Engineer: The target is a RidA family protein from an unclassified Streptomyces.
Its sequence: MERSTVNPWPWSVELGYSQGQLVRGQDRTLYCSGQGAMGEDGKPRHADDMGAQLALAVDNLEAVLEEAGMTLAHLVRLTVYTTDVDRLFEHYGVLAARLGAARVAPATTMLGVTRLALPELMVELEGTAVA
The starting antibody Fv, heavy chain (HC) then light chain (LC), each numbered sequentially from its first residue: VH: EVQLQESGPSLVKPSQTLSLTCSVTGDPLIIDYWSWIRKFPGNKLEYMGYIFYSGRTHYHPSLKSRISITRDTSKNQYYLQLNSVTTEDTATYYCARGIMKYWGQGTSVTVSS VL: DIVLTQSPATLSVTPGDSVSLSCRASQSVDYVLHWYQQKSHESPRLLIKYVTQRLSGIPSRFSGSGSGTDFTLSINSVETEDFGMYFCQQGFSSPYTFGGGTKLEIK

Analyst: Everything said here about structure and binding is a computed prediction, and none of it has been measured.

Engineer: The starting design is the current lead, then. The first step is V to T at position 32 of LC, in CDR-L1. How does it do?

Analyst: It ranks lower than the current lead, so V32 stays. In the lead, V32 of LC lies against G93 and V94 of the target, a small nonpolar patch. With T32 the model no longer settles on a placement it trusts. T is close to V in size but carries a hydroxyl, so the likely cost is putting a polar group where a purely nonpolar one fits better.

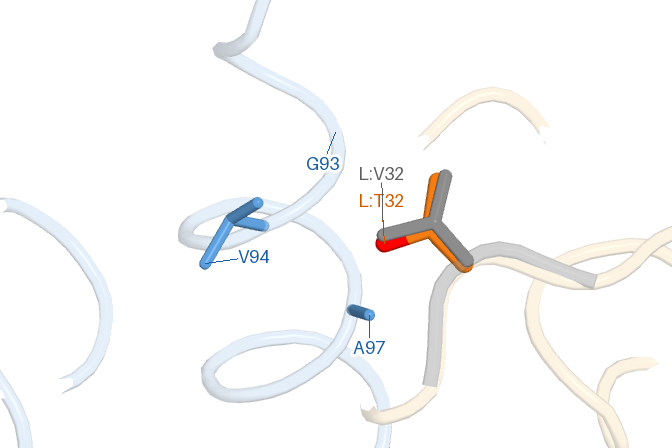
V32 of LC (gray) replaced by T (orange), with target residues G93, V94 and A97 in blue. Dashes in these pictures mark polar contacts in a single prediction; the text goes by what most predictions agree on, which may be fewer bonds.

Engineer: The next step makes two replacements in the starting design: F to H at position 52 of HC, in CDR-H2, and S to I at position 94 of LC, in CDR-L3. What happens?

Analyst: The pair is predicted to diminish binding by a large margin, and neither replacement is kept. F52 of HC packs on the target's D86 and F89, while S94 of LC hydrogen-bonds to the target's E90. Neither new side chain gets a reliable placement. H is smaller and more polar than F, and I cannot make a side-chain hydrogen bond to an acid, so either change could plausibly hurt. Made together, they can't be told apart.

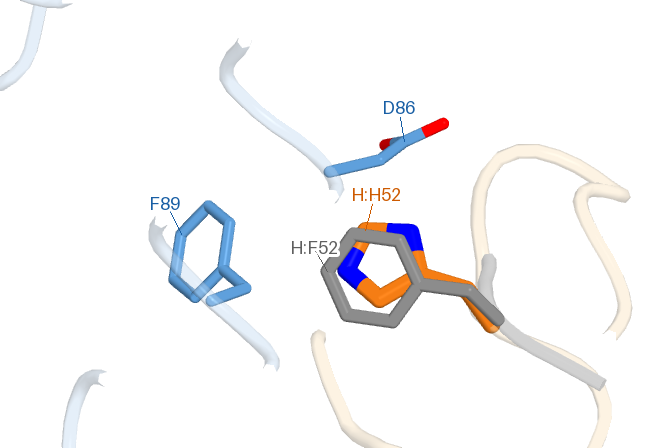
F to H at position 52 of HC, laid onto the earlier design's pose, near target residues D86 and F89.

Engineer: Still from the starting design, the step is S to Y at position 54 of HC, also in CDR-H2. Does the larger side chain help or get in the way?

Analyst: It is expected to be a stronger binder, and it becomes the current lead. The contacts are a trade. S54 hydrogen-bonds to the target's D86; Y54 gives that up and only lightly meets D86 and F89. Elsewhere, I31 of HC gains packing on the target's L15, and S94 of LC now packs on E90 and bonds to it through its backbone. Against that, F52 of HC loses its packing on D86, R56 of HC its salt bridge with D84, and D30 of LC its salt bridge with R98. An aromatic ring near F89 may be part of the benefit, but the contact list doesn't fully account for it.

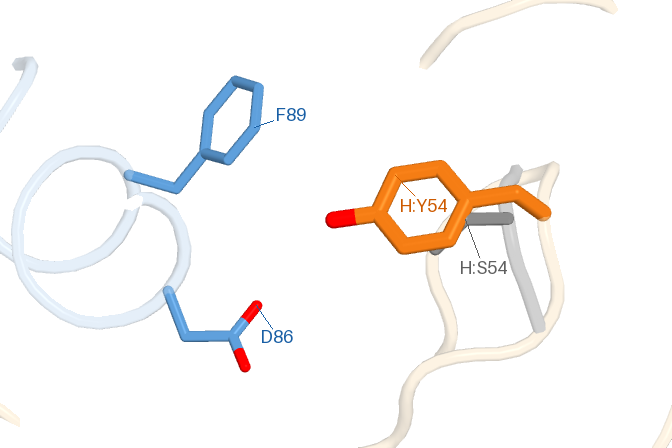
S to Y at position 54 of HC, with the old binder laid onto the new pose, near target residues D86 and F89.

Engineer: With Y54 in place, the step pairs I to M at position 31 of HC, in CDR-H1, with F to S at position 92 of LC, in CDR-L3. Where does that rank?

Analyst: Much lower than the current lead, so both replacements are dropped. I31 of HC packs on the target's L15. F92 of LC packs on G51 and V94, and its backbone hydrogen-bonds to H91. The model is unsure where either new residue sits. S has none of the aromatic surface of F, which is a plausible source of loss, yet the step doesn't show how much of the drop belongs to M31.

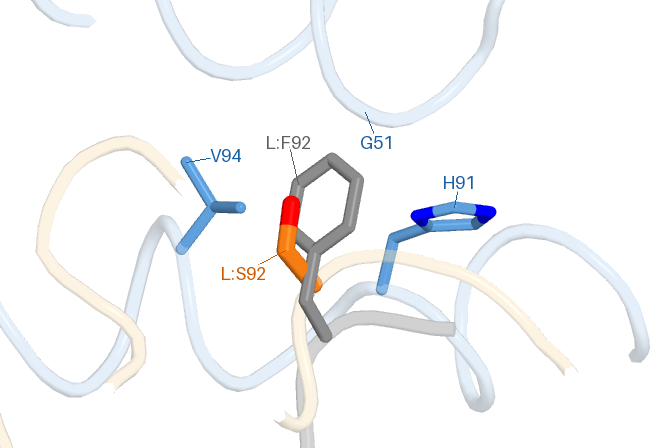
F to S at position 92 of LC, near target residues G51, H91 and V94.

Engineer: Now one replacement in the Y54 lead: D to L at position 30 of LC, in CDR-L1. Is a hydrophobic residue welcome there?

Analyst: It is predicted to diminish binding strongly, and D30 stays. In the lead, D30 makes only light contact with the target's A55 and V94, which by itself would suggest room for a nonpolar side chain. L30, however, has no dependable placement. The target's R98 is in this region and paired with D30 in the starting design, so losing the negative charge is a likely part of the cost.

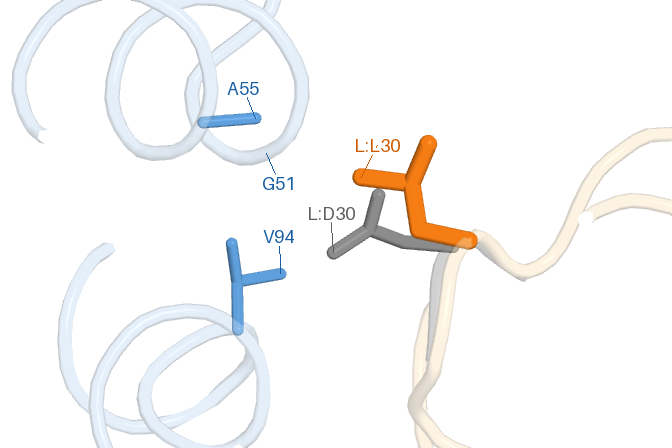
D to L at position 30 of LC, near target residues G51, A55 and V94.

Engineer: The following step goes to CDR-H1, with D to G at position 32 of HC. Does the design need that side chain?

Analyst: Apparently so: the variant ranks lower, and the current lead is unchanged. D32 of HC packs on the target's L15, and G32 has no lasting contact with the target. Y54 of HC picks up packing on D86 and F89, but this doesn't make up the difference. The simplest inference is that G has no side chain with which to cover L15.

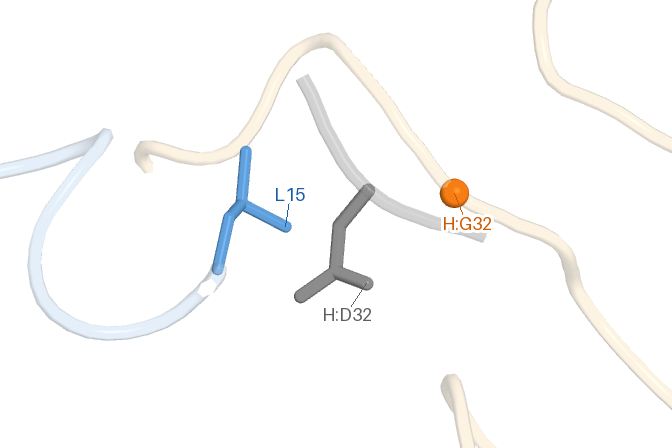
D to G at position 32 of HC, near target residue L15.

Engineer: Position 92 of LC comes up again, this time alone: F to H. What is the verdict on a smaller, more polar ring?

Analyst: It is expected to be a weaker binder, so F92 remains. The backbone hydrogen bond from position 92 to the target's H91 survives, but the packing on G51 and V94 disappears. That points to the side chain's packing, rather than the backbone bond alone, as something the design relies on. H is probably too small and polar to replace F here.

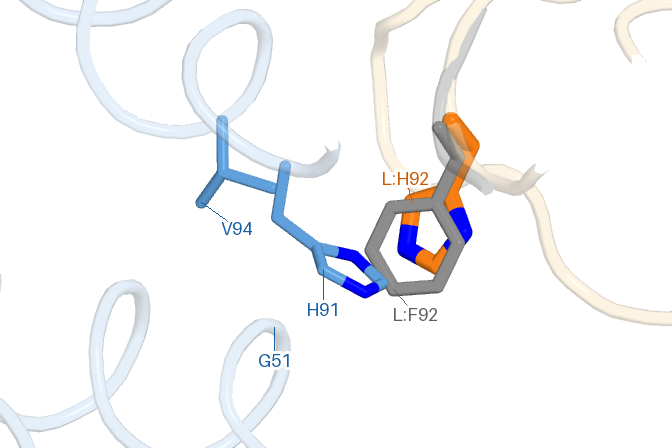
F to H at position 92 of LC, near target residues G51, H91 and V94.

Engineer: Staying in CDR-L3, the step is Y to I at position 96 of LC. How does the lead take it?

Analyst: Badly: it ranks far lower, and Y96 is retained. The side chain of Y96 hydrogen-bonds to the backbone of the target's E90. I96 keeps no stable contact, and its neighbor S94 loses both its backbone hydrogen bond to E90 and its packing there. I has no polar group to make the original bond, which is the likely start of the trouble.

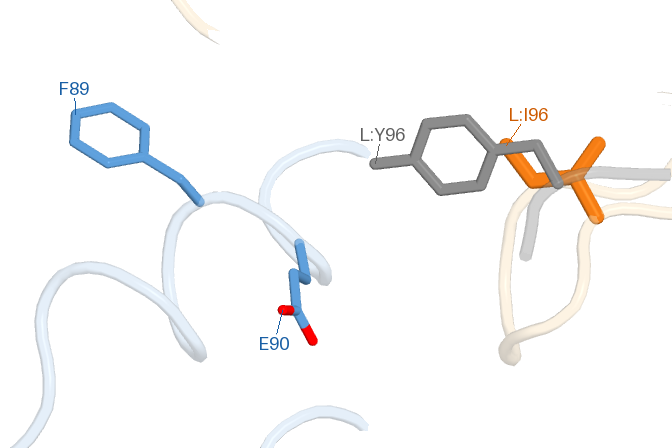
Y to I at position 96 of LC, near target residues F89 and E90.

Engineer: Back to position 30 of LC, with D to M. Does a longer, more flexible hydrophobic residue change the picture?

Analyst: No, it is predicted to diminish binding by a wide margin, and D30 is kept. The light contact D30 makes with A55 and V94 of the target isn't replaced by any placement the model trusts. Like L, M lacks the negative charge, so the same inference fits both.

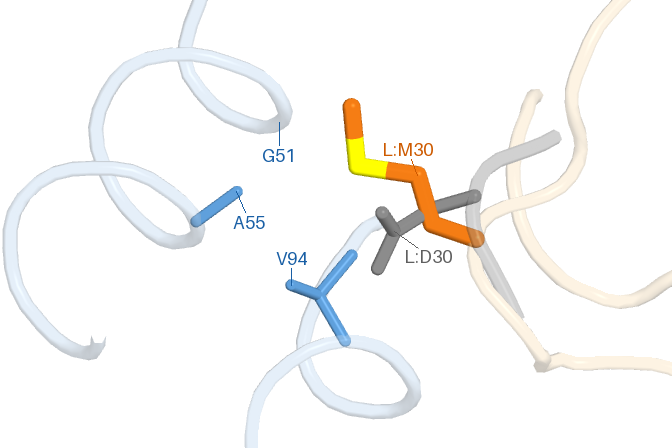
D to M at position 30 of LC, near target residues G51, A55 and V94.

Engineer: The next step changes two light-chain positions at once: D to Y at position 30 and F to W at position 92. What do two large aromatics do?

Analyst: Together they rank far lower, and the current lead carries on without them. D30 lies lightly by the target's A55 and V94; F92 packs on G51 and V94 and bonds through its backbone to H91. Neither Y30 nor W92 is placed with any certainty. Y30 again removes the acid, and W is larger than F and may be hard to fit, but this pair can't show which matters more.

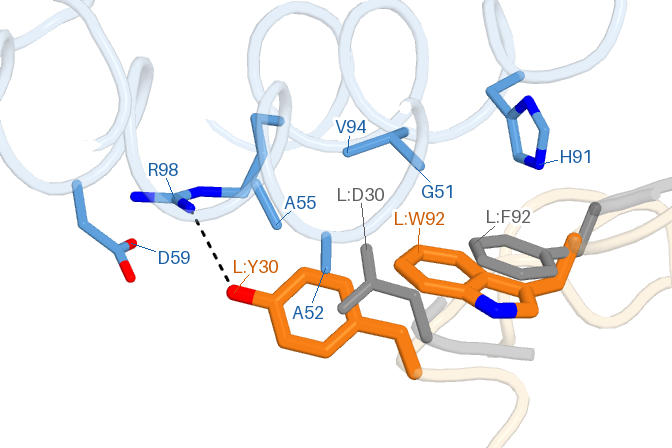
D to Y at position 30 and F to W at position 92 of LC, near target residues G51, A55, H91, V94 and R98.

Engineer: Position 94 of LC returns on its own, S to K. The target has an acid there, E90. Does a positive charge pay off?

Analyst: It does not: the variant is expected to be a much weaker binder, and S94 stays. In the lead, S94 packs on E90 and hydrogen-bonds to it through its backbone. K94 might be expected to pair with that acid, yet it finds no reliable position. K is much bulkier than S, so crowding is possible, though the contacts don't settle the cause.

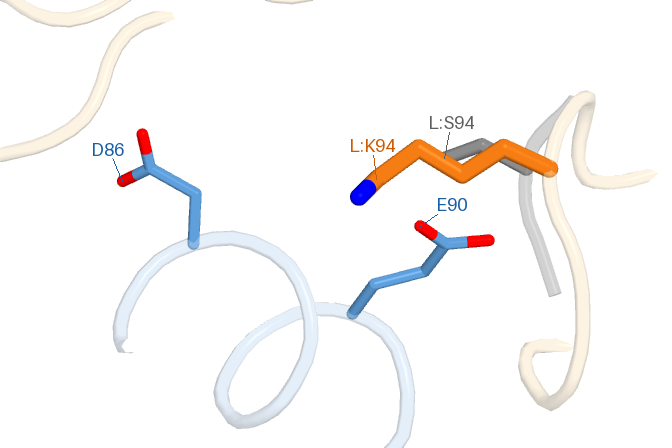
S to K at position 94 of LC, laid onto the earlier design's pose, near target residues D86 and E90.

Engineer: Two heavy-chain replacements come next: Y to F at position 33, in CDR-H1, and R to K at position 56, in CDR-H2. Where does the pair land?

Analyst: It ranks higher, and the current lead now carries F33 and K56 alongside Y54. Position 33 has no lasting contact with the target before or after. At position 56, K keeps both the packing on the target's D86 and the salt bridge with it, as its positive charge would allow. Y54 of HC also gains packing on F89. The contacts show what is preserved better than why the pair gains, and the credit can't be divided between the two.

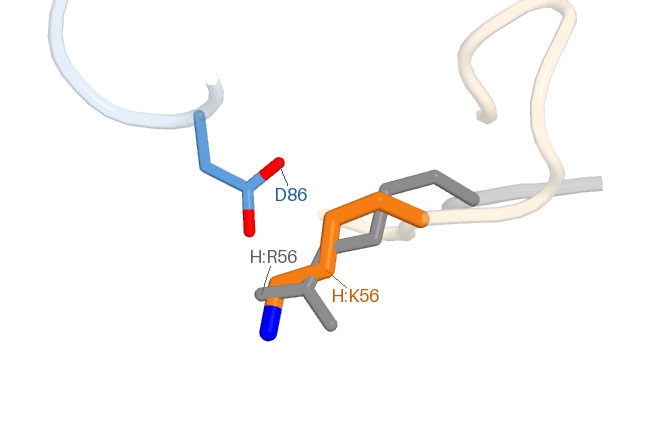
R to K at position 56 of HC, near target residue D86.

Engineer: From that lead, the step is R to S at position 97 of HC, in CDR-H3. Is the R needed?

Analyst: The predictions suggest it is: the variant ranks lower, and R97 is kept. R97 only lightly meets the target's E14 and L15, and S97 has no steady contact. The surroundings shift too. K101 of HC loses its salt bridge with E14, I31 its packing on W11, and D32 its packing on L15. L29 of HC gains packing on W11, and D30 of LC a salt bridge with R98, without restoring the rank. Removing a positive charge close to E14 is a reasonable explanation.

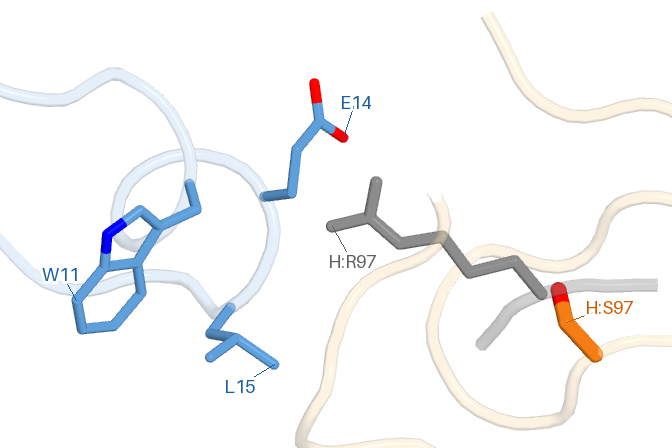
R to S at position 97 of HC, near target residues W11, E14 and L15.

Engineer: Position 92 of LC once more, F to Y, in the lead with Y54, F33 and K56. What does the added hydroxyl do?

Analyst: It is predicted to boost binding, so Y92 joins the lead. F92 packs on G51 and V94, with a backbone hydrogen bond to H91. Y92 keeps the packing on both and adds packing on H91, while that backbone bond is no longer listed. Y retains the aromatic ring at nearly the same size, which probably explains why it is tolerated; the contacts say less about the source of the gain.

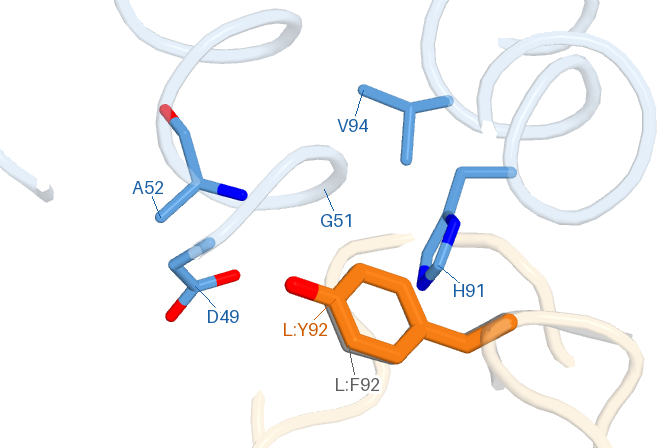
F to Y at position 92 of LC, near target residues D49, G51, H91 and V94.

Engineer: So which design finishes as the overall best?

Analyst: The one with Y54, F33 and K56 in HC and Y92 in LC. It ranks far higher than the starting design, and its modelled interface is a confident one.
The final design, HC then LC: VH: EVQLQESGPSLVKPSQTLSLTCSVTGDPLIIDFWSWIRKFPGNKLEYMGYIFYYGKTHYHPSLKSRISITRDTSKNQYYLQLNSVTTEDTATYYCARGIMKYWGQGTSVTVSS VL: DIVLTQSPATLSVTPGDSVSLSCRASQSVDYVLHWYQQKSHESPRLLIKYVTQRLSGIPSRFSGSGSGTDFTLSINSVETEDFGMYFCQQGYSSPYTFGGGTKLEIK

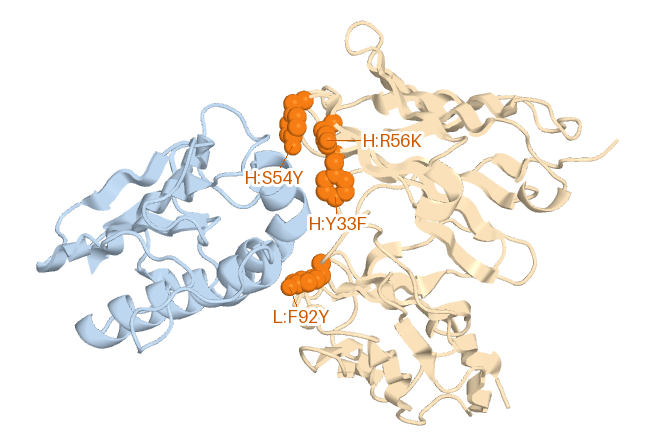
The whole final complex, target pale blue and binder pale orange, with the side chains that differ from the start as orange spheres.

Engineer: What does this target want from a binder?

Analyst: On the heavy-chain side, the predictions favor aromatics against the target's F89, where F52, Y53 and Y54 all pack, and a positive charge at position 56 to pair with D86. R97 and K101 both form salt bridges with E14, and Y102 adds a hydrogen bond to it; trading R97 for S is predicted to cost binding. At position 32, D covers L15 and G does not. I31 packs on W11, but M there was tried only alongside another replacement, so its effect stays open.

On the light-chain side, V32 suits the nonpolar patch at G93 and V94 better than T. Position 92 favors a mid-sized aromatic, with Y ahead of F; H falls short alone, while S and W fail only in pairs. Y96 should keep its hydrogen bond to the backbone of E90. Position 94 favors the small S: K is strongly disfavored, and I is doubtful because it came with another change. Position 30 favors D, since L and M each rank far lower, and Y does too in a pair. Y50, packing on G93, A96 and A97, and Q53, hydrogen-bonded to the backbone of A97, look useful from their contacts, but no replacement tests them.

The things to avoid, then, are losing the acid at LC position 30, losing positive charge near E14, and giving up aromatic packing at LC position 92. A tempting charge pair is no guarantee either, as K94 beside E90 shows.